# Side-chain preferences of a minibinder directed at RimI

The target is RimI from Daejeonella, the acetylase of ribosomal protein S18. The site centres on a β-strand near its N-terminus and takes in the neighbouring loops and one face of a helix.

Target sequence: MSESNQIAVHIRESRPEDCEEVVALLQQLWPDRELNQTALKEAFLRSFKLEGHIIRVAVQGNRLVGLCSISIRNNLKAEGNLANIDELVVDESMRSQRIGKQLLDDAEEIVKMHGCQVLGLESSFHRVDAHRFYEENGYWKQGYYILRDLD

Starting design, a 76-residue minibinder: SLLAEVLDLAEEQAASDPYFTRKRDEPDTVRLVFPAGGEVWTVVLANIDEEPTDEDEIETLRVVRDLIRQAARERQ

The two are predicted to dock like this:
């Protein structure tokens, strides 16, 4: 209780060697969902071969404590690059230490370096705590994300 | 101390390298953004008035020190 809360964190691009820790972090996003771990690992490794896919990881000591994945795509309405946060997750043991904001600030810097003027995301309606987090950080709701399952 | 060394290196590098950013958005927190080794690093140091005793925090500071030194070497 009387110990300091010194936090030293660095954020870098993820590497293929991070795969097991990345999968472990991503499983925390949907704790009740059975993930296909083979497919997830393949998707993670494939991202390093694709343009416009950036995965940033927060590291403390030698352990990954958070992840933010970003996609950048050509968008006609934006007349250029549009950036999206695909996943943002912080290890549950570290959530009281503002790592989420640090990852968000990092993502904003990274996408500015790629010439993006807007950073967006999709969030389902039931995730009220996530909506509050983004609104507190200057994000605003633009519209609806509408889906159809395909066979 | 290792923390003091890191903070001194960061201040020196920020003063001489236009690609090395050092910001203090809060009194006890320093944020660094810089290229090293062909990629961009963001470092956040919180509660900088206290010396770390946790092994993970100390190891992170060692990594940060080495990264700042690498950034300095790349700018020569």
């Amino acid at each position: 209780m009387s110990e300091s809360n010194q936090i030293a964190v660095h954020i870098r691009e993820s590497r293929p060697e991070d795969c097991e820790e990345v999968v472990a972090l991503l499983q925390q996003l949907w704790p009740d969902r059975e993930l296909n771990q083979t497919a997830l690992k393949e998707a993670f490794l494939r991202s390093f071969k694709l343009e416009g896919h950036i995965i940033r990881v927060a590291v403390q000591g030698n352990r990954l404590v958070g992840l933010c994945s970003i996609s950048i795509r050509n968008n006609l309405k934006a007349e250029g690059n549009l950036a999206n946060i695909d996943e943002l997750v912080v290890d549950e043991s570290m959530r009281s230490q503002r790592i989420g904001k640090q990852l968000l600030d990092d993502a904003e810097e990274i996408v500015k370096m790629h010439g993006c003027q807007v950073l967006g995301l999709e969030s389902s309606f039931h995730r009220v705590d996530a909506h509050r987090f983004y609104e507190e950080n200057g994000y605003w709701k633009q519209g609806y994300y509408i889906l159809r399952d395909l066979d | 101390s290792l923390l003091a060394e890191v903070l001194d290196l960061a201040e020196e590098q920020a003063a001489s390298d236009p690609y090395f950013t050092r910001k203090r958005d809060e009194p006890d927190t320093v944020r660094l953004v810089f290229p090293a080794g062909g990629e961009v690093w963001t470092v956040v140091l919180a509660n900088i008035d206290e010396e770390p005793t946790d092994e993970d925090e100390i190891e992170t500071l060692r990594v940060v020190r080495d990264l700042i030194r690498q950034a300095a070497r790349e700018r020569q």

The binder's third strand pairs with the target strand, with backbone hydrogen bonds joining binder Thr42, Val44 and Ala46 to target Ile11, Val9 and Ile7, respectively. Its second helix lies alongside. All structures and effects on binding are computed predictions, not measurements. Each trial modifies the incumbent, the best design so far, and is compared with it.

1. Glu39Asp and Val40Leu, in the third strand, together rank worse. In the incumbent, Glu39 forms a salt bridge with target Arg15, and Val40 rests against target Ile110 and Met113. A shorter acid or a bulkier aliphatic group may fit less well, but the variant cannot be placed reliably and the two effects are not separated.

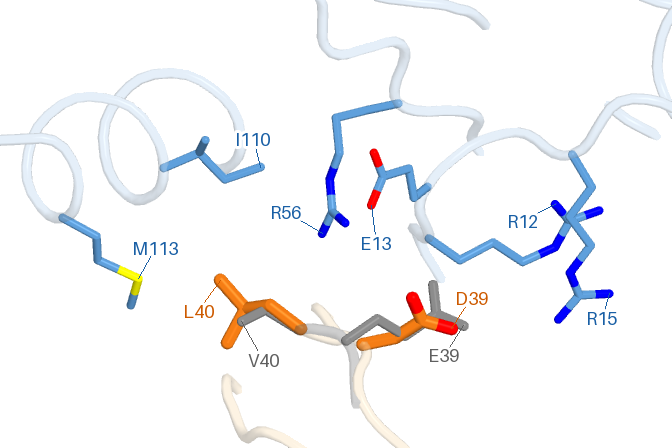
Glu39Asp and Val40Leu, with old side chains in gray, new ones in orange and target residues, including Arg15, Ile110 and Met113, in blue. Dashes in these pictures mark polar contacts in a single prediction; the description keeps to bonds found in a majority of the models.

2. With Val33Ile in the second strand, Glu50Lys in a loop and Leu61Lys in the second helix, predicted affinity falls. Val33 and Glu50 only graze the target, whereas Leu61 lies against target Ala8. Putting a charge at that nonpolar contact is one possible cause, although the variant's binding mode is uncertain.

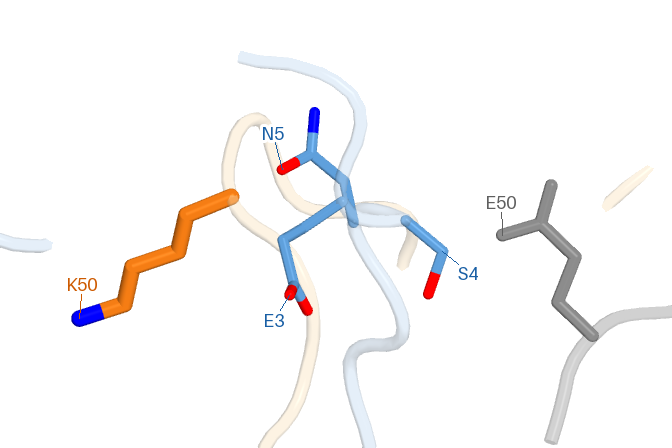
Glu50Lys near target Glu3, Ser4 and Asn5, with the variant superimposed on the earlier design's pose.

3. Asp25Ile, in the first strand, is predicted to be tolerated, without gain. Neither side chain holds a consistent contact with the target, and the starting design remains the incumbent.

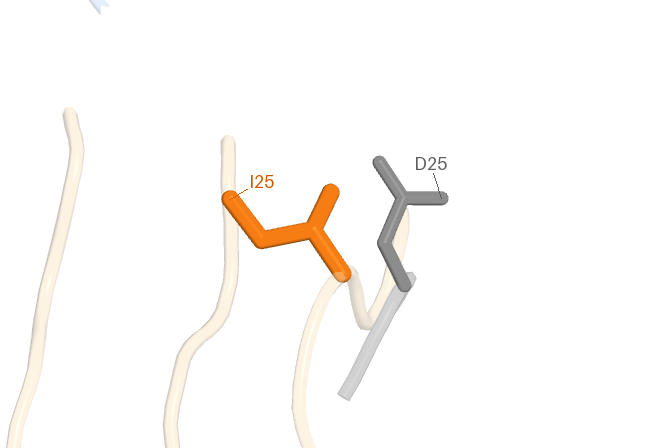
Asp25Ile, with no target residue close enough to draw.

4. The loop replacement Asp54Ser leaves predicted affinity about the same and is not kept. Neither residue engages the target steadily. Elsewhere, binder Glu39 gains a hydrogen bond to the backbone of target Glu13, to no evident benefit.

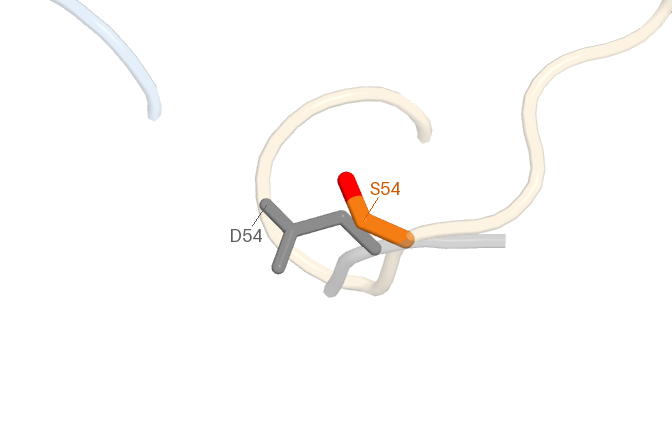
Asp54Ser, with no target residue in drawing range.

5. Thr42Lys, in the paired strand, is predicted to be severely damaging. Besides pairing through its backbone, Thr42 contacts target Ile11 and hydrogen-bonds to target Asp106. Lysine might seem to complement that acid, yet no dependable complex emerges, suggesting that a long, charged side chain does not fit here.

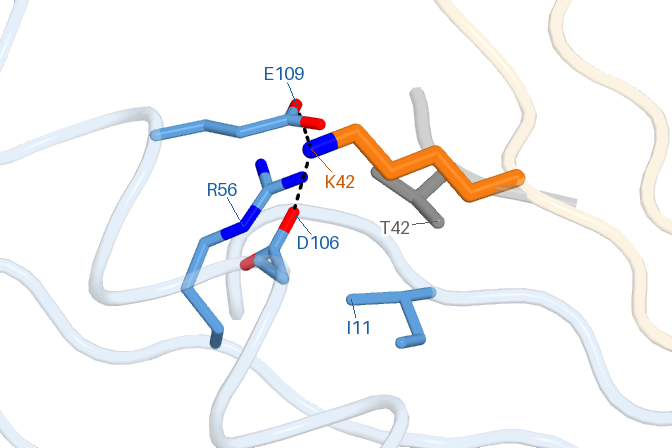
Thr42Lys with target Ile11, Arg56, Asp106 and Glu109.

6. Thr42Val ranks far worse, again without a well-defined complex. Valine preserves the size and branching of threonine but lacks its hydroxyl. Taken with the lysine result, this suggests that the position needs a compact hydrogen-bonding partner for target Asp106.

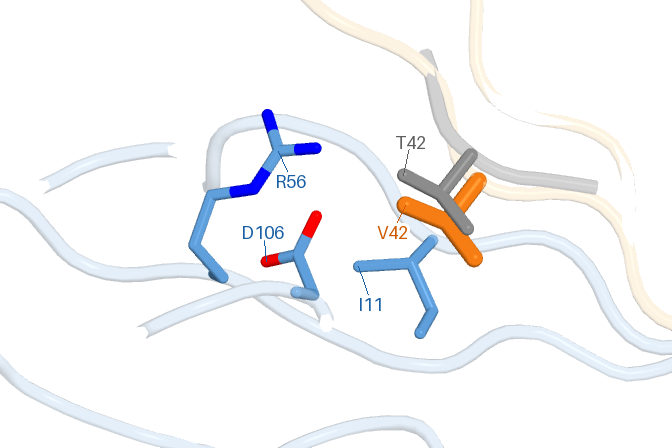
Thr42Val with target Ile11, Arg56 and Asp106.

7. With Glu57Phe, in the second helix, predicted affinity rises sharply, and the variant becomes the incumbent. Glutamate contacts only target Gln6, whereas the ring spans Gln6, Ile7 and Ala8, probably burying more of the strand. New hydrogen bonds also link binder Arg31 to target Gln102, and the backbones of binder Asn47 and Glu50 to target Gln6.

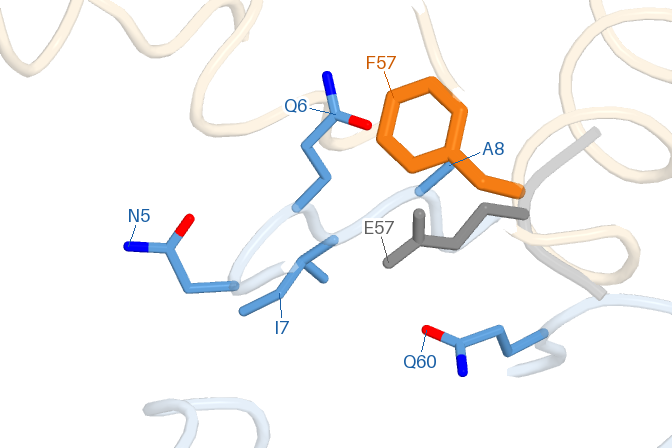
Glu57Phe with target Asn5, Gln6, Ile7, Ala8 and Gln60.

8. Asp25Ile combined with Phe57Tyr is expected to enhance affinity, and both are carried forward. Tyrosine preserves the ring's contacts with target Gln6, Ile7 and Ala8, while Ile25 just brushes target Gln102. Target Gln6 now hydrogen-bonds to the backbone of binder Asp54 in place of Asn47. The earlier neutrality of Asp25Ile points toward tyrosine, but neither replacement is tested alone in this background.

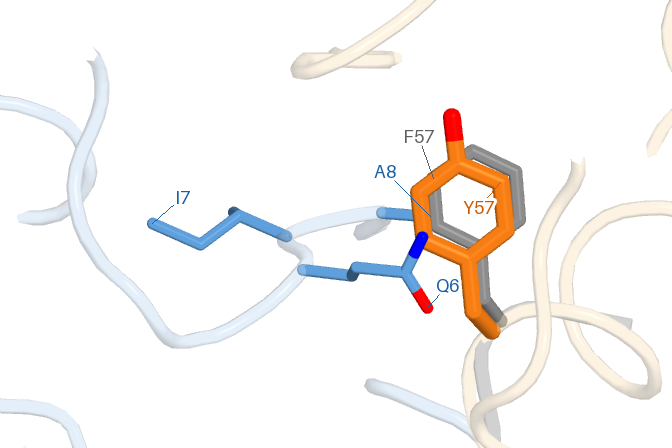
Phe57Tyr with target Gln6, Ile7 and Ala8.

9. Asn47Phe, in the loop after the third strand, makes the modelled interaction weaker. Both residues lie against target Gln6, so the ring finds no new partner. Hydrogen bonds from binder Asp54 to target Gln6 and from binder Glu39 to target Glu13 disappear, perhaps because the added bulk shifts the binder.

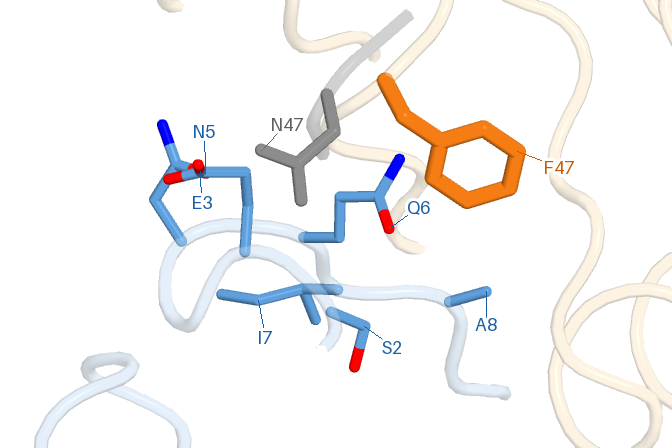
Asn47Phe with target residues including Asn5, Gln6 and Ile7.

10. Glu39Ala is expected to reduce affinity greatly. Alanine loses both the salt bridge to target Arg15 and the hydrogen bond to the backbone of target Glu13. These interactions appear to outweigh any repulsion between the binder's glutamate and the nearby Glu13 carboxylate.

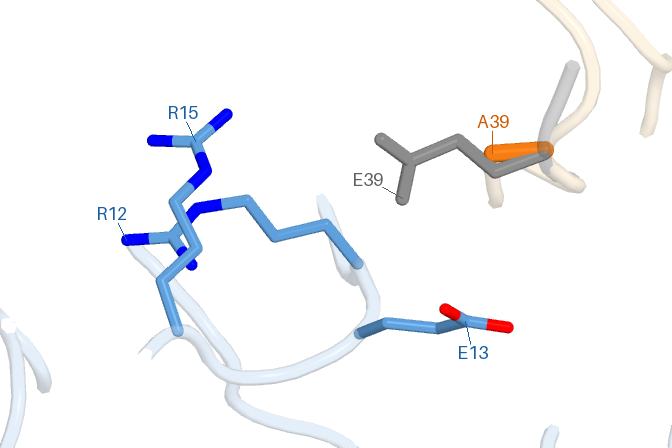
Glu39Ala with target Arg12, Glu13 and Arg15.

11. With Val44Thr, predicted affinity falls steeply. The backbone pairing with target Val9 and the contact with target Gln102 survive, but packing against Val9 is lost. Binder Arg31 also gives up its hydrogen bond to Gln102 and its salt bridge to target Glu109. A hydroxyl in place of a methyl group may be costly to bury here.

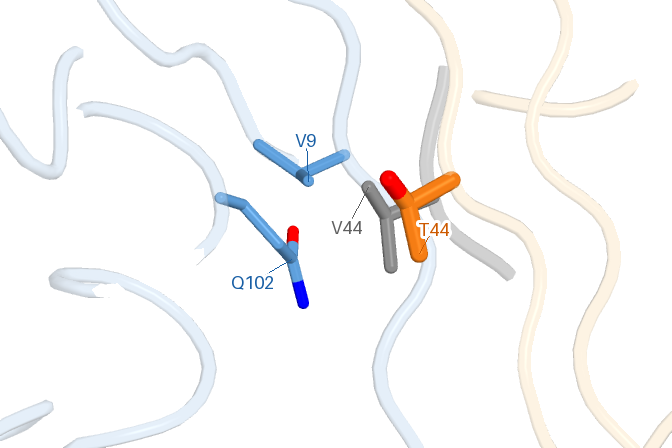
Val44Thr with target Val9 and Gln102.

12. Tyr57Val and Thr60Phe, both in the second helix, together rank far worse, and the binder's placement becomes uncertain. The first removes the ring covering target Gln6 to Ala8. The second puts a large ring where threonine hydrogen-bonds to the backbones of target Ala8 and Gly61. Either could account for the decline.

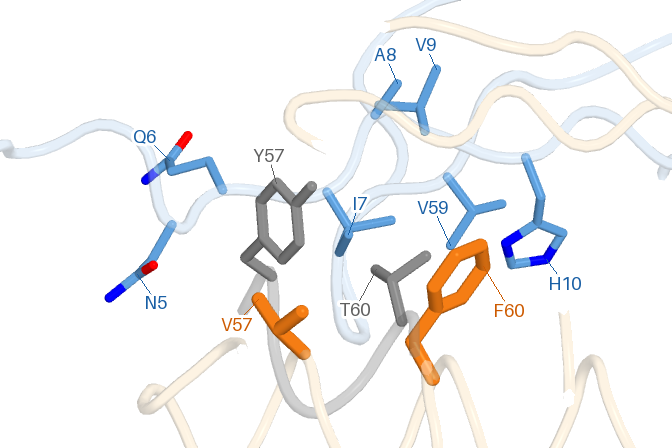
Tyr57Val and Thr60Phe with target Asn5 through His10 and Val59.

13. Val40Ile, Trp41Tyr and Val44Thr, all in the third strand, are jointly predicted to be damaging. Ile40 keeps valine's contacts, Tyr41 stays against target His10 and Arg12 while adding a hydrogen bond to target Arg15, and Thr44 hydrogen-bonds to target Gln102. Binder Arg31 again loses both interactions. The penalty is smaller than for Val44Thr alone, so the other two replacements may partly compensate.

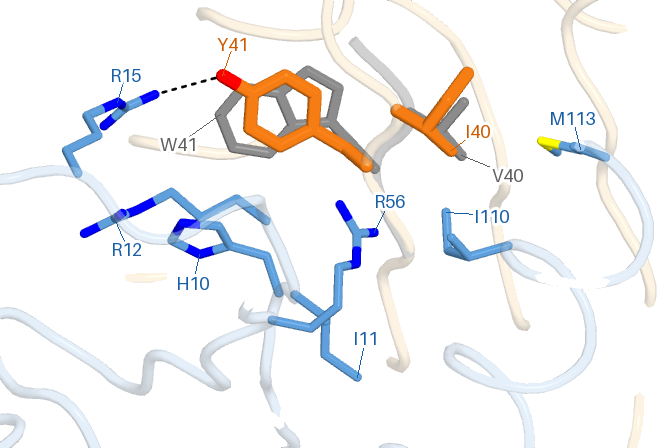
Val40Ile and Trp41Tyr with target residues including His10, Arg12, Arg15, Ile110 and Met113.

14. With Trp41His, Glu50Val and Arg65Leu, the modelled interaction gets stronger, and all three enter the incumbent. His41 gives up tryptophan's contact with target Arg12 but both touches and hydrogen-bonds to target His10, which binder Leu67 now also reaches. Loop position 50 stays marginal to the interface, and helix position 65 has no stable target partner. Histidine offers the most visible explanation, although its contribution is not isolated.

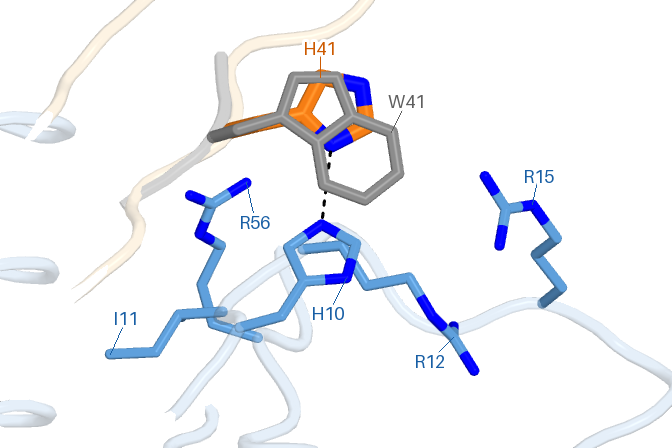
Trp41His with target His10, Ile11, Arg12, Arg15 and Arg56.

15. The third-strand pair Glu39Asn and Leu45Trp ranks worse. Trp45 extends leucine's contact with target Ala8 to Ile7, but Asn39 scarcely reaches target Glu13 and cannot form the salt bridge with target Arg15. Losing that bridge is a plausible cause, consistent with Glu39Ala, while the effect of tryptophan alone is unknown.

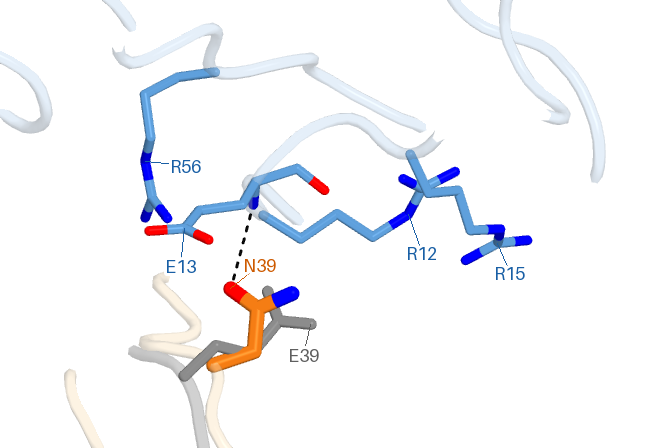
Glu39Asn with target Arg12, Glu13, Arg15 and Arg56.

16. Glu59Leu, in the second helix, is predicted to be tolerated but brings no advantage, so it is not retained. Both side chains lie against target Gly61 and Asn62, suggesting that this contact does not depend on charge. A backbone hydrogen bond between binder Asp56 and target Gly61 is lost without apparent net cost.

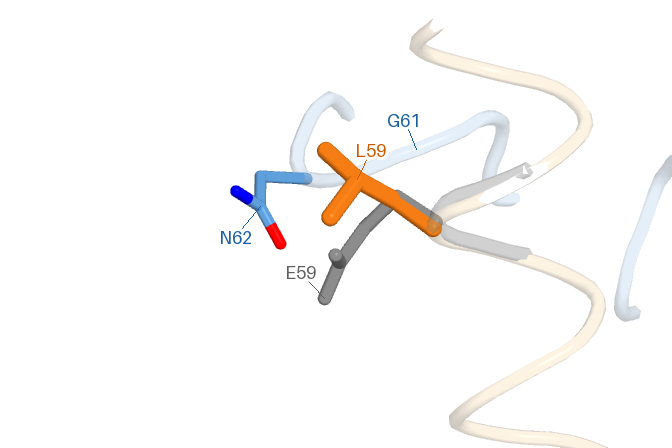
Glu59Leu with target Gly61 and Asn62.

17. Asp49Gly in a loop and Arg69Glu in the second helix leave the ranking essentially unchanged, and the incumbent stands. Neither position has a lasting target contact before or after, which probably explains the indifference to their charges.

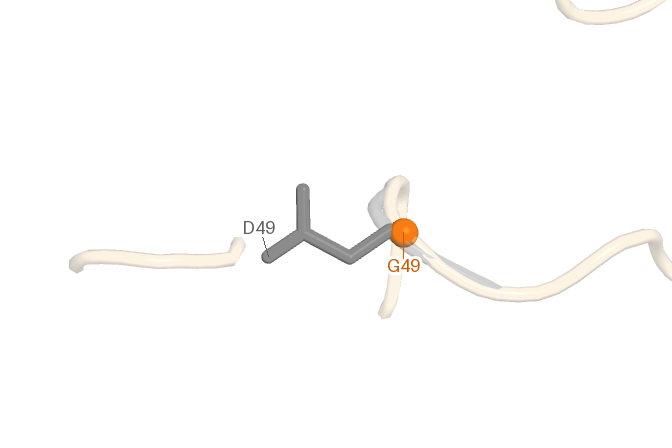
Asp49Gly, with no target residue near enough to show.

The best design is that of trial 14, which ranks far better than the start in predicted affinity. Its net replacements are Asp25Ile, Trp41His, Glu50Val, Glu57Tyr and Arg65Leu, and its interface is modelled with confidence.

Final sequence: SLLAEVLDLAEEQAASDPYFTRKRIEPDTVRLVFPAGGEVHTVVLANIDVEPTDEDYIETLRVVLDLIRQAARERQ

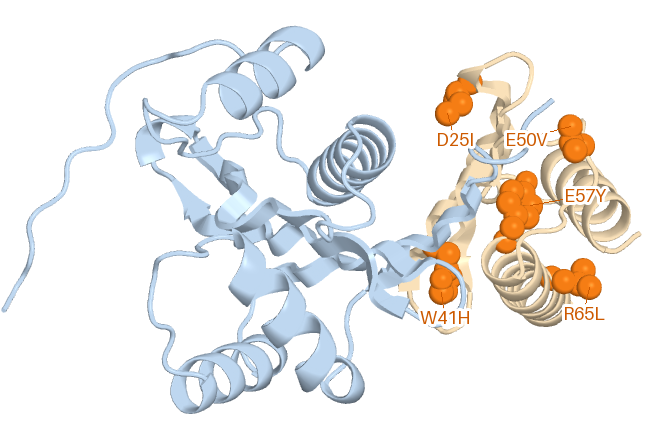
The final complex, with the target in pale blue, the binder in pale orange and side chains that differ from the start as orange spheres.

Against this target, the predictions favor a binder strand paired with target Ile7, Val9 and Ile11 and carrying closely matched side chains. These are glutamate at position 39 to reach target Arg15, threonine at 42 to hydrogen-bond with target Asp106, and nonpolar valine at 44 beside target Gln102. On the second helix they favor an aromatic ring at 57, lying across target Gln6 to Ala8. Histidine at 41 and a small hydroxyl-bearing residue at 60 also appear suitable, though only on the evidence of combined replacements.

The changes to avoid, according to the predictions, are removing the acid at 39, enlarging position 42 or removing its hydroxyl, making 44 polar, and placing a bulky ring at 47. Position 59 and the non-contacting positions 49, 54 and 69 accept the replacements tried with little change in predicted affinity.